# Mutating a minibinder against a Klebsiella rhamnosidase

The target is a Klebsiella protein of the alpha-L-rhamnosidase family, possibly a single domain of it.

Target sequence: MLSINYQTENIIVDHLPIMVCWSTNYPQKSFSIKVYKGAELVSLIAREGNNTIVTLDAISLQSFTSYTIEVLTHGDNGENNVFKNSFYDQ

Starting binder: MSEAEREFISRLLAMLPEEERKRQREIVKRSSADEALKAVLRVLLKNKSPEEVHRELRERMRKAGAKNGIQRQIGIKQKMENIAKQQ

Backbone model:
Amino acid sequence: MLSINYQTENIIVDHLPIMVCWSTNYPQKSFSIKVYKGAELVSLIAREGNNTIVTLDAISLQSFTSYTIEVLTHGDNGENNVFKNSFYDQ
Amino acid sequence: MSEAEREFISRLLAMLPEEERKRQREIVKRSSADEALKAVLRVLLKNKSPEEVHRELRERMRKAGAKNGIQRQIGIKQKMENIAKQQ
Repeated sequence: MLSINYQTENIIVDHLPIMVCWSTNYPQKSFSIKVYKGAELVSLIAREGNNTIVTLDAISLQSFTSYTIEVLTHGDNGENNVFKNSFYDQ
Repeated sequence: MSEAEREFISRLLAMLPEEERKRQREIVKRSSADEALKAVLRVLLKNKSPEEVHRELRERMRKAGAKNGIQRQIGIKQKMENIAKQQ
């Protein structure tokens, strides 16, 4: 089962670190975070666990560039969510 | 808990009245970042909407030197909304 959450607010960042957080309505077993520049995957974090906050500290961002971030979560019973956000590095 | 996470949770704690801040600070000491963030947000959202809490957070960040519109947290408003629905 796939549920997509999309934030319409434009987020502007100006330096690292950046924190990413989310919520699930089921016990989370794993997650991944993908950061895209257009169609190019520029960062991937994936791990098991119930963490719902992660700090991005090692990603290389270009000034004046927009990015898409996707958080995919998985549970034990086929549950999953996709959370999408856009941000702009000033 | 990273330093960035600790700093952010501390900023949220400052939004609480003094007595509640002291109680939540003790909880945060023994908590993961996930547990601490959820606990503090639950208290903040008890009597305020996600929009109000988010607005107050951004105002505090602006007063602390962040430029208007600059954020270092992605997904926090969505998390506030989800927590508020569960209460």

Every structure and binding effect described here comes from computation, not experiment.

## Variant 1

The binder is changed by mutating glutamate 7 to threonine, with no net effect on predicted binding. Neither side chain at this first-helix position makes steady contact with the target. The starting design remains the baseline, our best design so far.

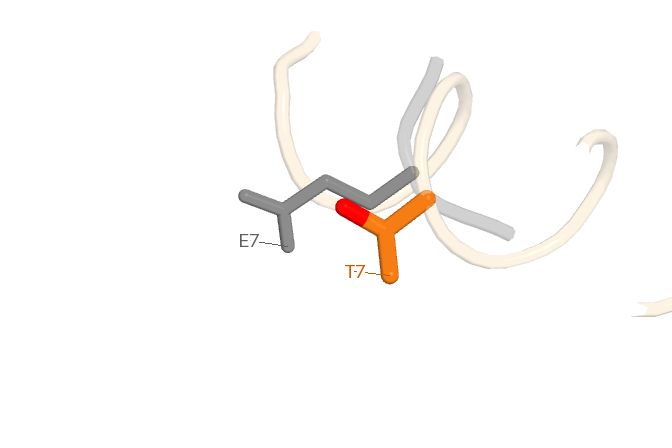
Glutamate 7 to threonine, with the old side chain gray and the new one orange; target residues, blue in these close-ups, are too distant to appear. The close-ups each come from a single predicted structure, whose polar contacts are dashed; the description keeps to bonds found in a majority of the models.

## Variant 2

The glutamine 78 to threonine variant is predicted to bind about as strongly as the baseline. In the binder's fifth helix, a hydrogen bond to the target's Gln7 gives way to packing against the same residue. The trade seems even, and Gln78 stays.

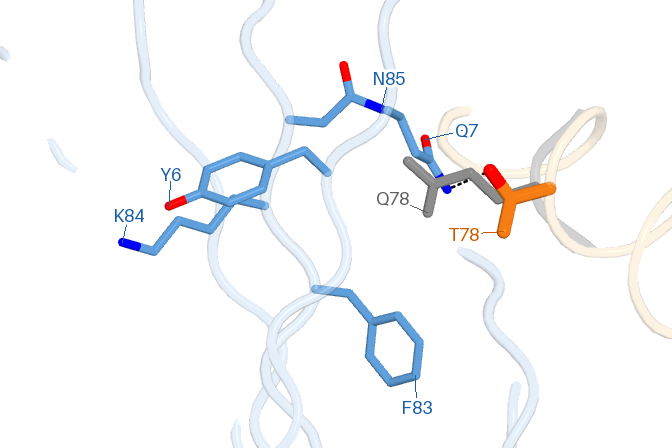
Glutamine 78 to threonine, near the target's Gln7, Phe83 and Asn85.

## Variant 3

Per the model, combining glycine 75 to threonine, glutamine 78 to valine and lysine 79 to leucine severely impairs target recognition. No reliable pose emerges, and the baseline stands.

The binder's Gly75 sits in a loop, grazing the target's Gln7 and Cys21, where a branched side chain may not fit. The other mutations remove hydrogen-bonding groups from the fifth helix, so the cause is uncertain.

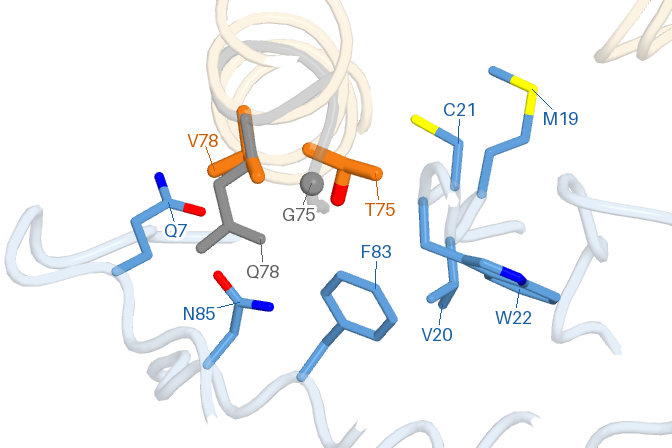
Glycine 75 to threonine and glutamine 78 to valine, overlaid on the baseline pose near the target's Gln7, Cys21 and Asn85.

## Variant 4

Mutating aspartate 34 to serine brings a predicted gain in binding. In the binder's third helix, aspartate hydrogen-bonds to both the backbone and side chain of the target's Thr52, while serine keeps only the backbone bond. Elsewhere, the binder's Ile74 loses its packing on the target's Ile69.

The contacts don't explain the gain, but a small neutral group may be easier to shield from water than a carboxylate. This becomes the baseline.

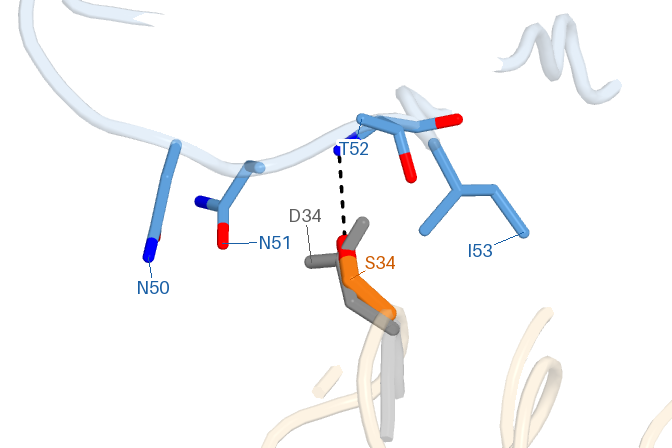
Aspartate 34 to serine, beside the target's Asn51, Thr52 and Ile53.

## Variant 5

The glutamine 71 to tryptophan variant is predicted to bind less strongly. In the binder's loop, Gln71 packs against the target's Ile11 and forms a backbone hydrogen bond with Ile12. Tryptophan only brushes this stretch, and the binder's neighboring Ile70 also loses Ile12. The bulky ring may keep the loop from settling, and it is dropped.

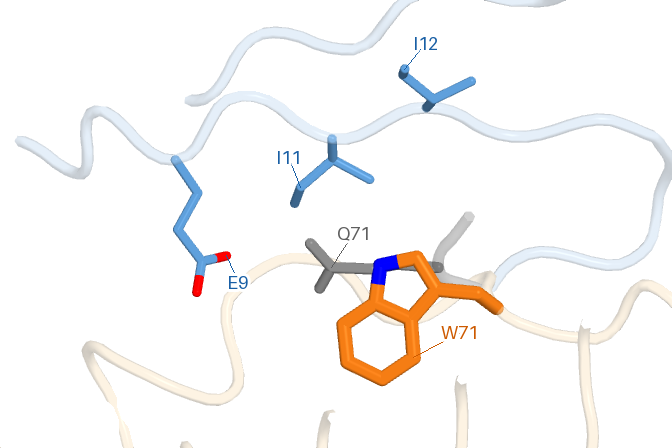
Glutamine 71 to tryptophan, near the target's Glu9, Ile11 and Ile12.

## Variant 6

Per the model, lysine 79 to leucine probably leaves recognition intact. Leucine keeps this fifth-helix position packed on the target's Cys21 but gives up hydrogen bonds to Thr52 and the Trp22 backbone. New contacts may compensate, including hydrogen bonds from the binder's Ser34 and Asn82 to the target's Thr52 and Ser23, respectively.

Lys79 stays, but leucine alone seems unlikely to explain variant 3.

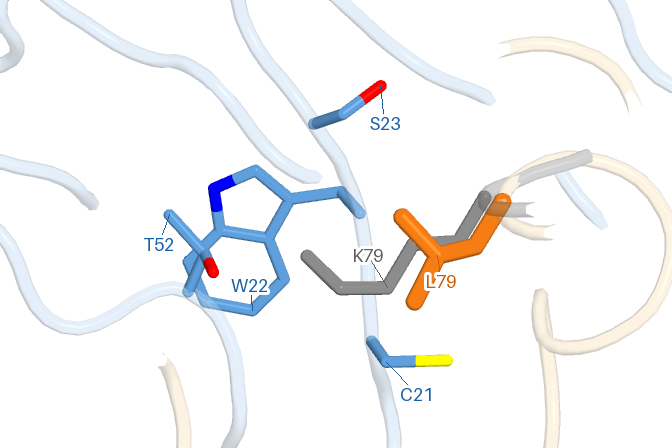
Lysine 79 to leucine, among the target's Cys21, Trp22, Ser23 and Thr52.

## Variant 7

The binder's loop is changed by arginine 72 to methionine, glutamine 73 to tryptophan and glycine 75 to asparagine. Predicted binding falls sharply, with no dependable pose, and the set is discarded.

In the baseline, Arg72 packs on and hydrogen-bonds to the target's His15, while Gln73 rests on Met19. Losing that polar contact or crowding the loop could be responsible.

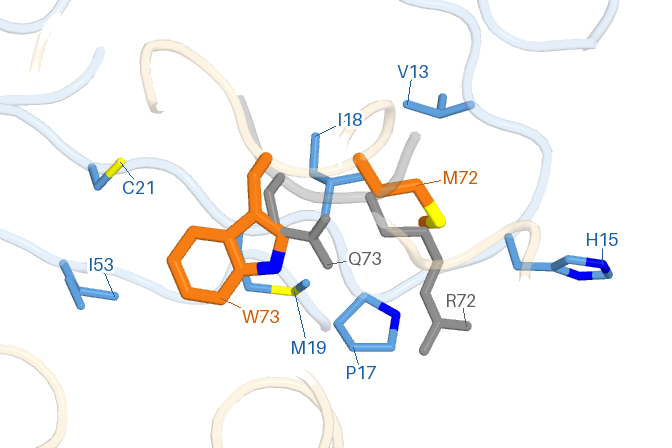
Arginine 72 to methionine and glutamine 73 to tryptophan, near the target's His15, Met19 and Cys21.

## Variant 8

The variant with phenylalanine 8 to proline, leucine 37 to methionine and isoleucine 74 to arginine is predicted to bind far less strongly. The model cannot place it with confidence, so the baseline holds.

The binder's Ile74 normally nestles among the target's Ile11, Val20, Asn85 and Phe87, a largely greasy site ill-suited to a charge. Proline could also disrupt the first helix, where Phe8 packs on the target's Met19. Leu37, in the third helix, makes only glancing contact.

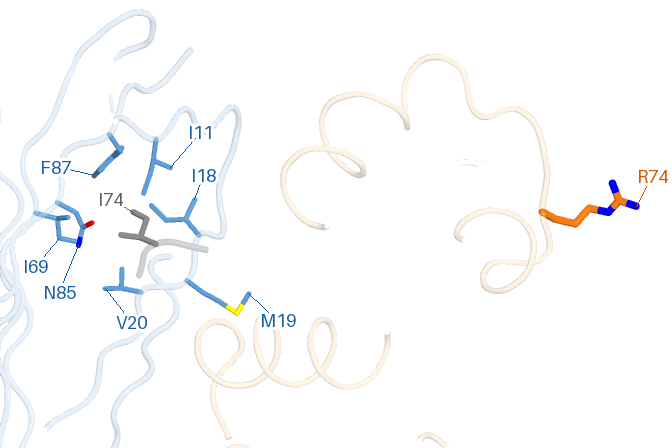
Isoleucine 74 to arginine, overlaid on the baseline pose near the target's Ile11, Val20 and Phe87.

## Variant 9

Per the model, serine 2 to threonine probably preserves recognition. Both hydroxyls, just ahead of the binder's first helix, hydrogen-bond to the target's Thr55. Threonine adds packing there without an evident benefit, so Ser2 stays.

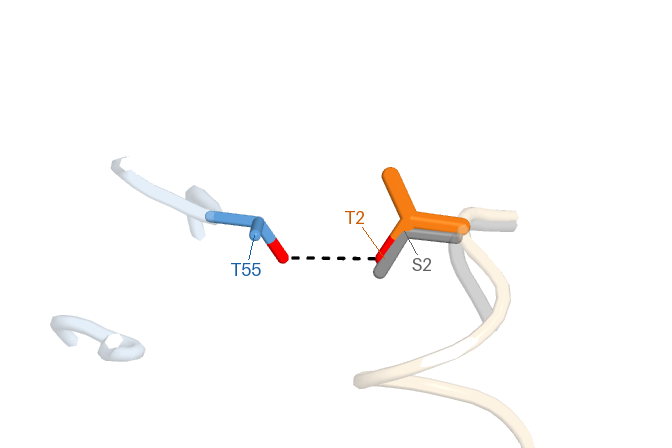
Serine 2 to threonine, beside the target's Thr55.

## Variant 10

The binder takes alanine 66 to tyrosine, arginine 72 to asparagine and glutamine 73 to valine. What follows is stronger predicted binding and a new baseline.

All are loop positions. Asn72 trades arginine's contacts with the target's His15 side chain for hydrogen bonds to the Asp14 and His15 backbone, keeping its own backbone paired with Met19. Val73 still packs on Met19, Tyr66 makes no steady contact, and the binder's Ile70 and Gln71 lose their hold on the target's Ile12.

A short amide and a strand-favoring valine may suit this backbone pairing, but no mutation can be credited alone.

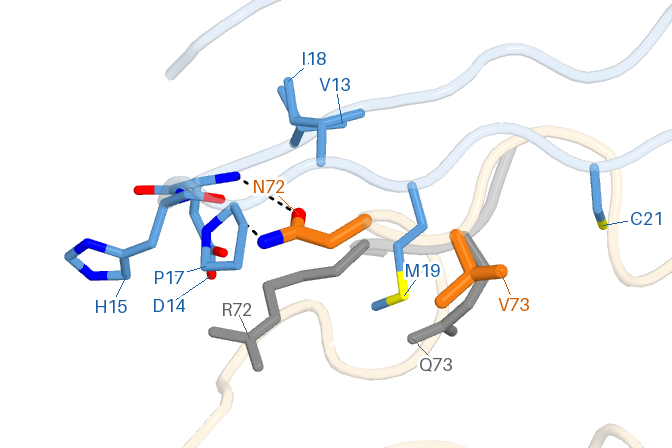
Arginine 72 to asparagine and glutamine 73 to valine, near the target's Asp14, His15 and Met19.

## Variant 11

Tried on this baseline, the glutamate 7 to threonine variant is predicted to bind more strongly, and it is carried forward. The first-helix position still has no steady target contact, so the interface doesn't explain the gain. Since the same mutation was neutral in variant 1, its effect may depend on the rest of the binder.

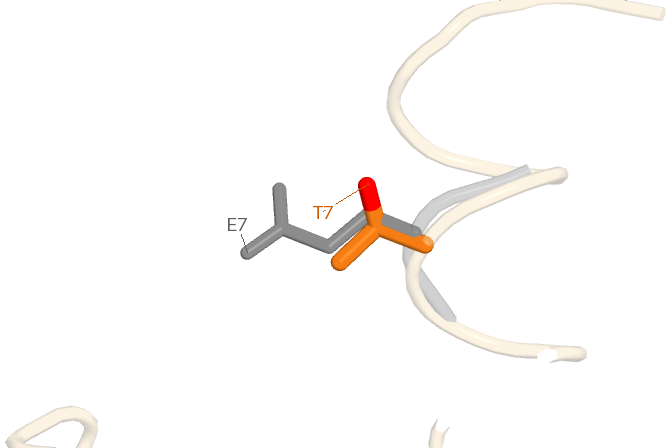
Glutamate 7 to threonine, with no target residue close enough to draw.

## Variant 12

Per the model, alanine 4 to threonine, phenylalanine 8 to valine and glutamine 71 to methionine together greatly impair recognition. Both first-helix replacements still touch the target's Met19, but Thr4 loses Pro17, and the binder's Glu5 loses its bond to the Thr55 backbone. In the loop, Met71 lets go of the target's Ile11.

Beta-branched residues may unsettle the helix, and new contacts elsewhere apparently fail to compensate. None of these mutations is kept.

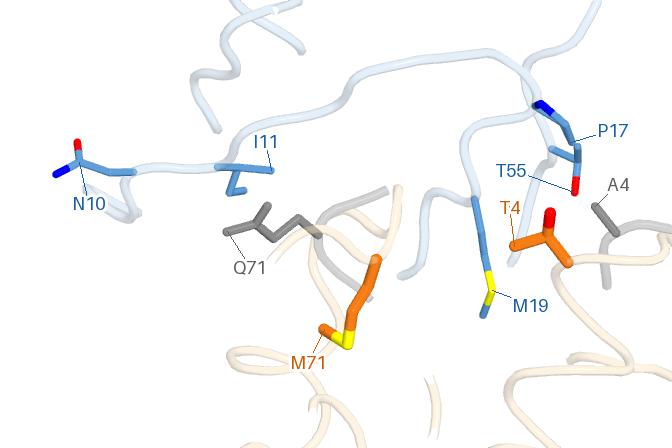
Alanine 4 to threonine and glutamine 71 to methionine, near the target's Ile11, Pro17, Met19 and Thr55.

## Variant 13

The binder is changed by alanine 33 to valine, glutamine 71 to valine and lysine 79 to histidine. Predicted binding weakens, leaving the baseline in place.

Val33, in the third helix, packs on the target's Ile53, which the binder's Glu5 no longer reaches. Val71 loses the target's Ile11. His79 keeps Cys21 but swaps hydrogen bonds to Trp22 and Thr52 for one to Ser23. Any of these shifts could contribute.

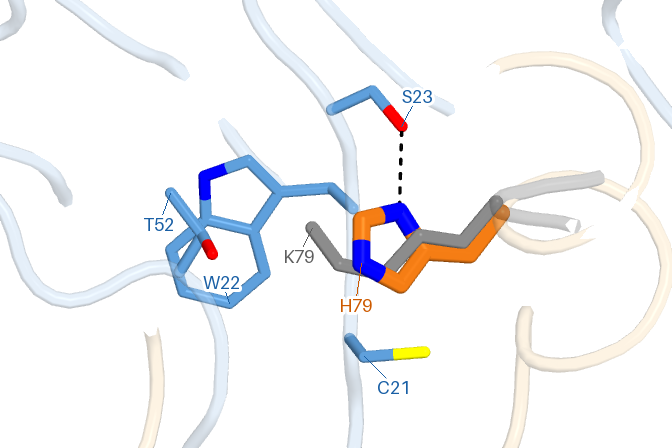
Lysine 79 to histidine, among the target's Cys21, Trp22, Ser23 and Thr52.

## Variant 14

The alanine 33 to isoleucine variant is expected to bind much less strongly. Isoleucine packs on the target's Ile53, which alanine only grazes. Meanwhile, the binder's Ser2 loses its bond to the target's Thr55, and its Ala4 and Glu5 come off Met19. The added bulk may wedge the first helix away, so Ala33 stays.

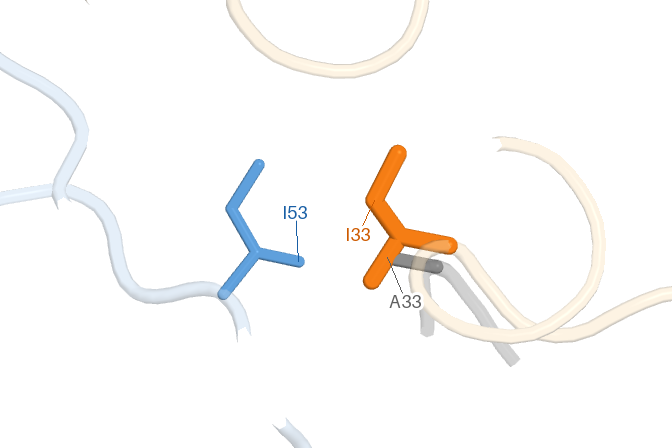
Alanine 33 to isoleucine, facing the target's Ile53.

## Variant 15

Per the model, serine 34 to valine, tyrosine 66 to tryptophan and glutamine 78 to histidine jointly cause a large loss of recognition. Valine packs on the target's Asn51 and Thr52 but lacks serine's hydroxyl, and the bond to the Thr52 backbone disappears. The binder's Tyr66 now rests on the target's Leu16 and its Gln78 on Gln7, and neither replacement keeps that contact. The losses may add up, and the baseline is unchanged.

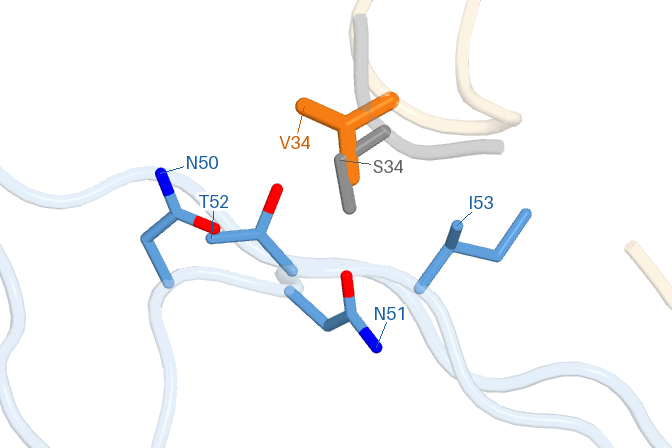
Serine 34 to valine, beside the target's Asn51, Thr52 and Ile53.

## Variant 16

The binder takes serine 32 to alanine, isoleucine 76 to proline and lysine 79 to asparagine. A steep drop in predicted binding follows, with no trustworthy pose, and the set is dropped.

The loop residue Ser32 has no steady target contact, but Ile76 and Lys79 both cover the target's Cys21. Proline may distort the fifth helix, and asparagine may be too short to replace lysine.

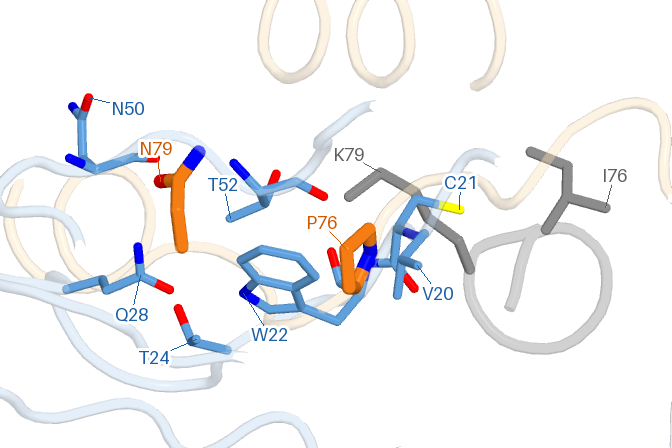
Isoleucine 76 to proline and lysine 79 to asparagine, overlaid on the baseline pose near the target's Cys21, Trp22 and Thr52.

## Variant 17

The variant with glutamine 71 to isoleucine, asparagine 72 to valine and asparagine 82 to glutamate is predicted to bind far less strongly. Its placement is uncertain, and it is set aside.

The binder's Asn72 now hydrogen-bonds to the target's Leu16 backbone, which valine's side chain cannot do. The other mutations may disturb packing on the target's Ile11 and, from the fifth helix, Ser23.

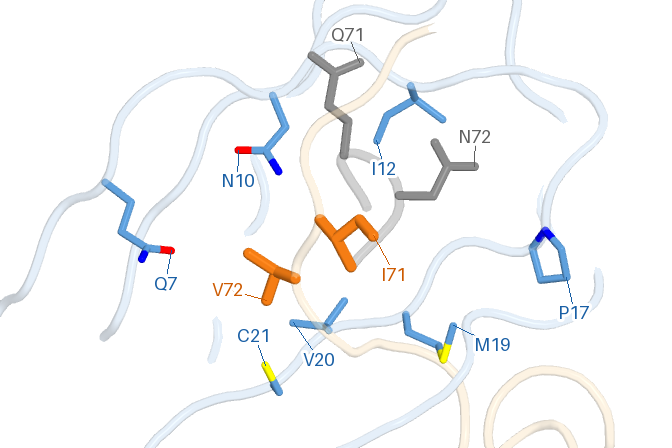
Glutamine 71 to isoleucine and asparagine 72 to valine, overlaid on the baseline pose near the target's Ile12, Pro17 and Met19.

## Variant 18

Per the model, reverting serine 34 to aspartate probably impairs recognition. Aspartate packs on and hydrogen-bonds to the target's Thr52 side chain, but loses serine's backbone bond and its contact with Asn51. As in variant 4, this site seems to prefer the small neutral hydroxyl, so Ser34 stays.

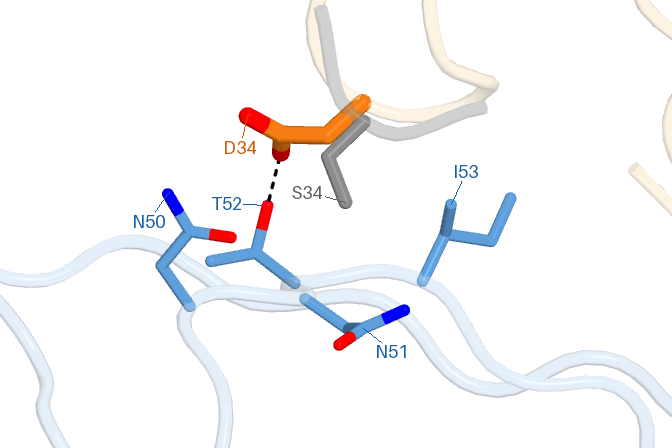
Serine 34 to aspartate, beside the target's Asn51, Thr52 and Ile53.

## Variant 19

The binder is changed by serine 2 to valine, asparagine 72 to valine and asparagine 82 to arginine. Predicted binding is much weaker, and the baseline stands.

Val2 loses the target's Thr55, and Val72 loses Leu16 while keeping its backbone bond to Met19. Arg82 still packs on the target's Ser23, but the pose shifts and the binder's Lys79 releases Thr52. Losing polar anchors is a plausible cause.

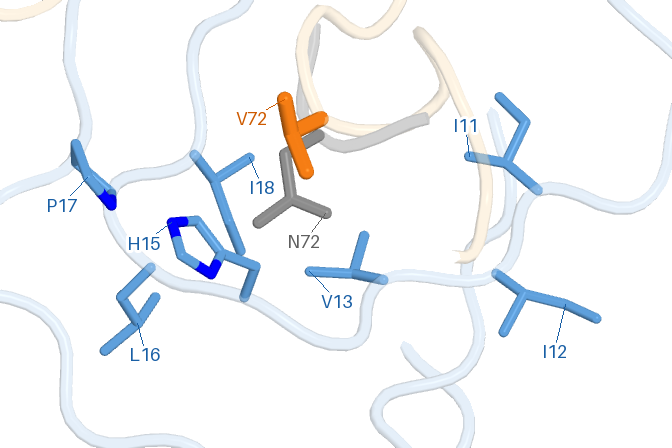
Asparagine 72 to valine, near the target's His15, Leu16 and Pro17.

## The best design

Variant 11 is the best overall, with a confidently modeled interface and far stronger predicted binding than the start. It carries Thr7, Ser34, Tyr66, Asn72 and Val73.

Final binder: MSEAERTFISRLLAMLPEEERKRQREIVKRSSASEALKAVLRVLLKNKSPEEVHRELRERMRKAGYKNGIQNVIGIKQKMENIAKQQ

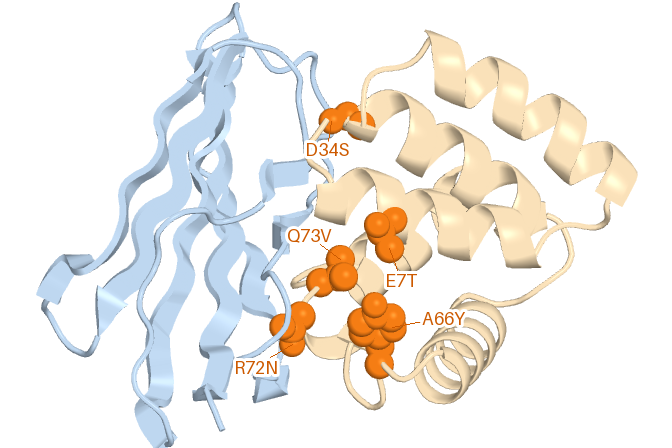
The final complex, with the target pale blue, the binder pale orange and the mutated side chains as orange spheres.

## What this target wants

The predictions favor a binder loop that pairs its backbone, at positions 72 and 74, with the target's Met19 and Cys21. The binder's hydrophobic Ile74 reaches toward the target's Phe87, while its Ala4, Glu5, Phe8 and Val73 cover Met19, and its Ile76 and Lys79 cover Cys21.

Around this core, they favor small polar residues on the binder: serine or threonine at 2 for the target's Thr55, serine at 34 for the Thr52 backbone, and asparagine at 72, alongside Tyr66 and Val73. Glutamine fares best at 71, and Thr7 helps for unexplained reasons. Positions 78 and 79 tolerate threonine and leucine, respectively.

The clearest things to avoid are bulk at binder position 33, tryptophan at 71 and aspartate at 34. Helix prolines, a charge at 74, valine at 72 and replacements for Gly75 also look risky, though each appears only alongside other mutations.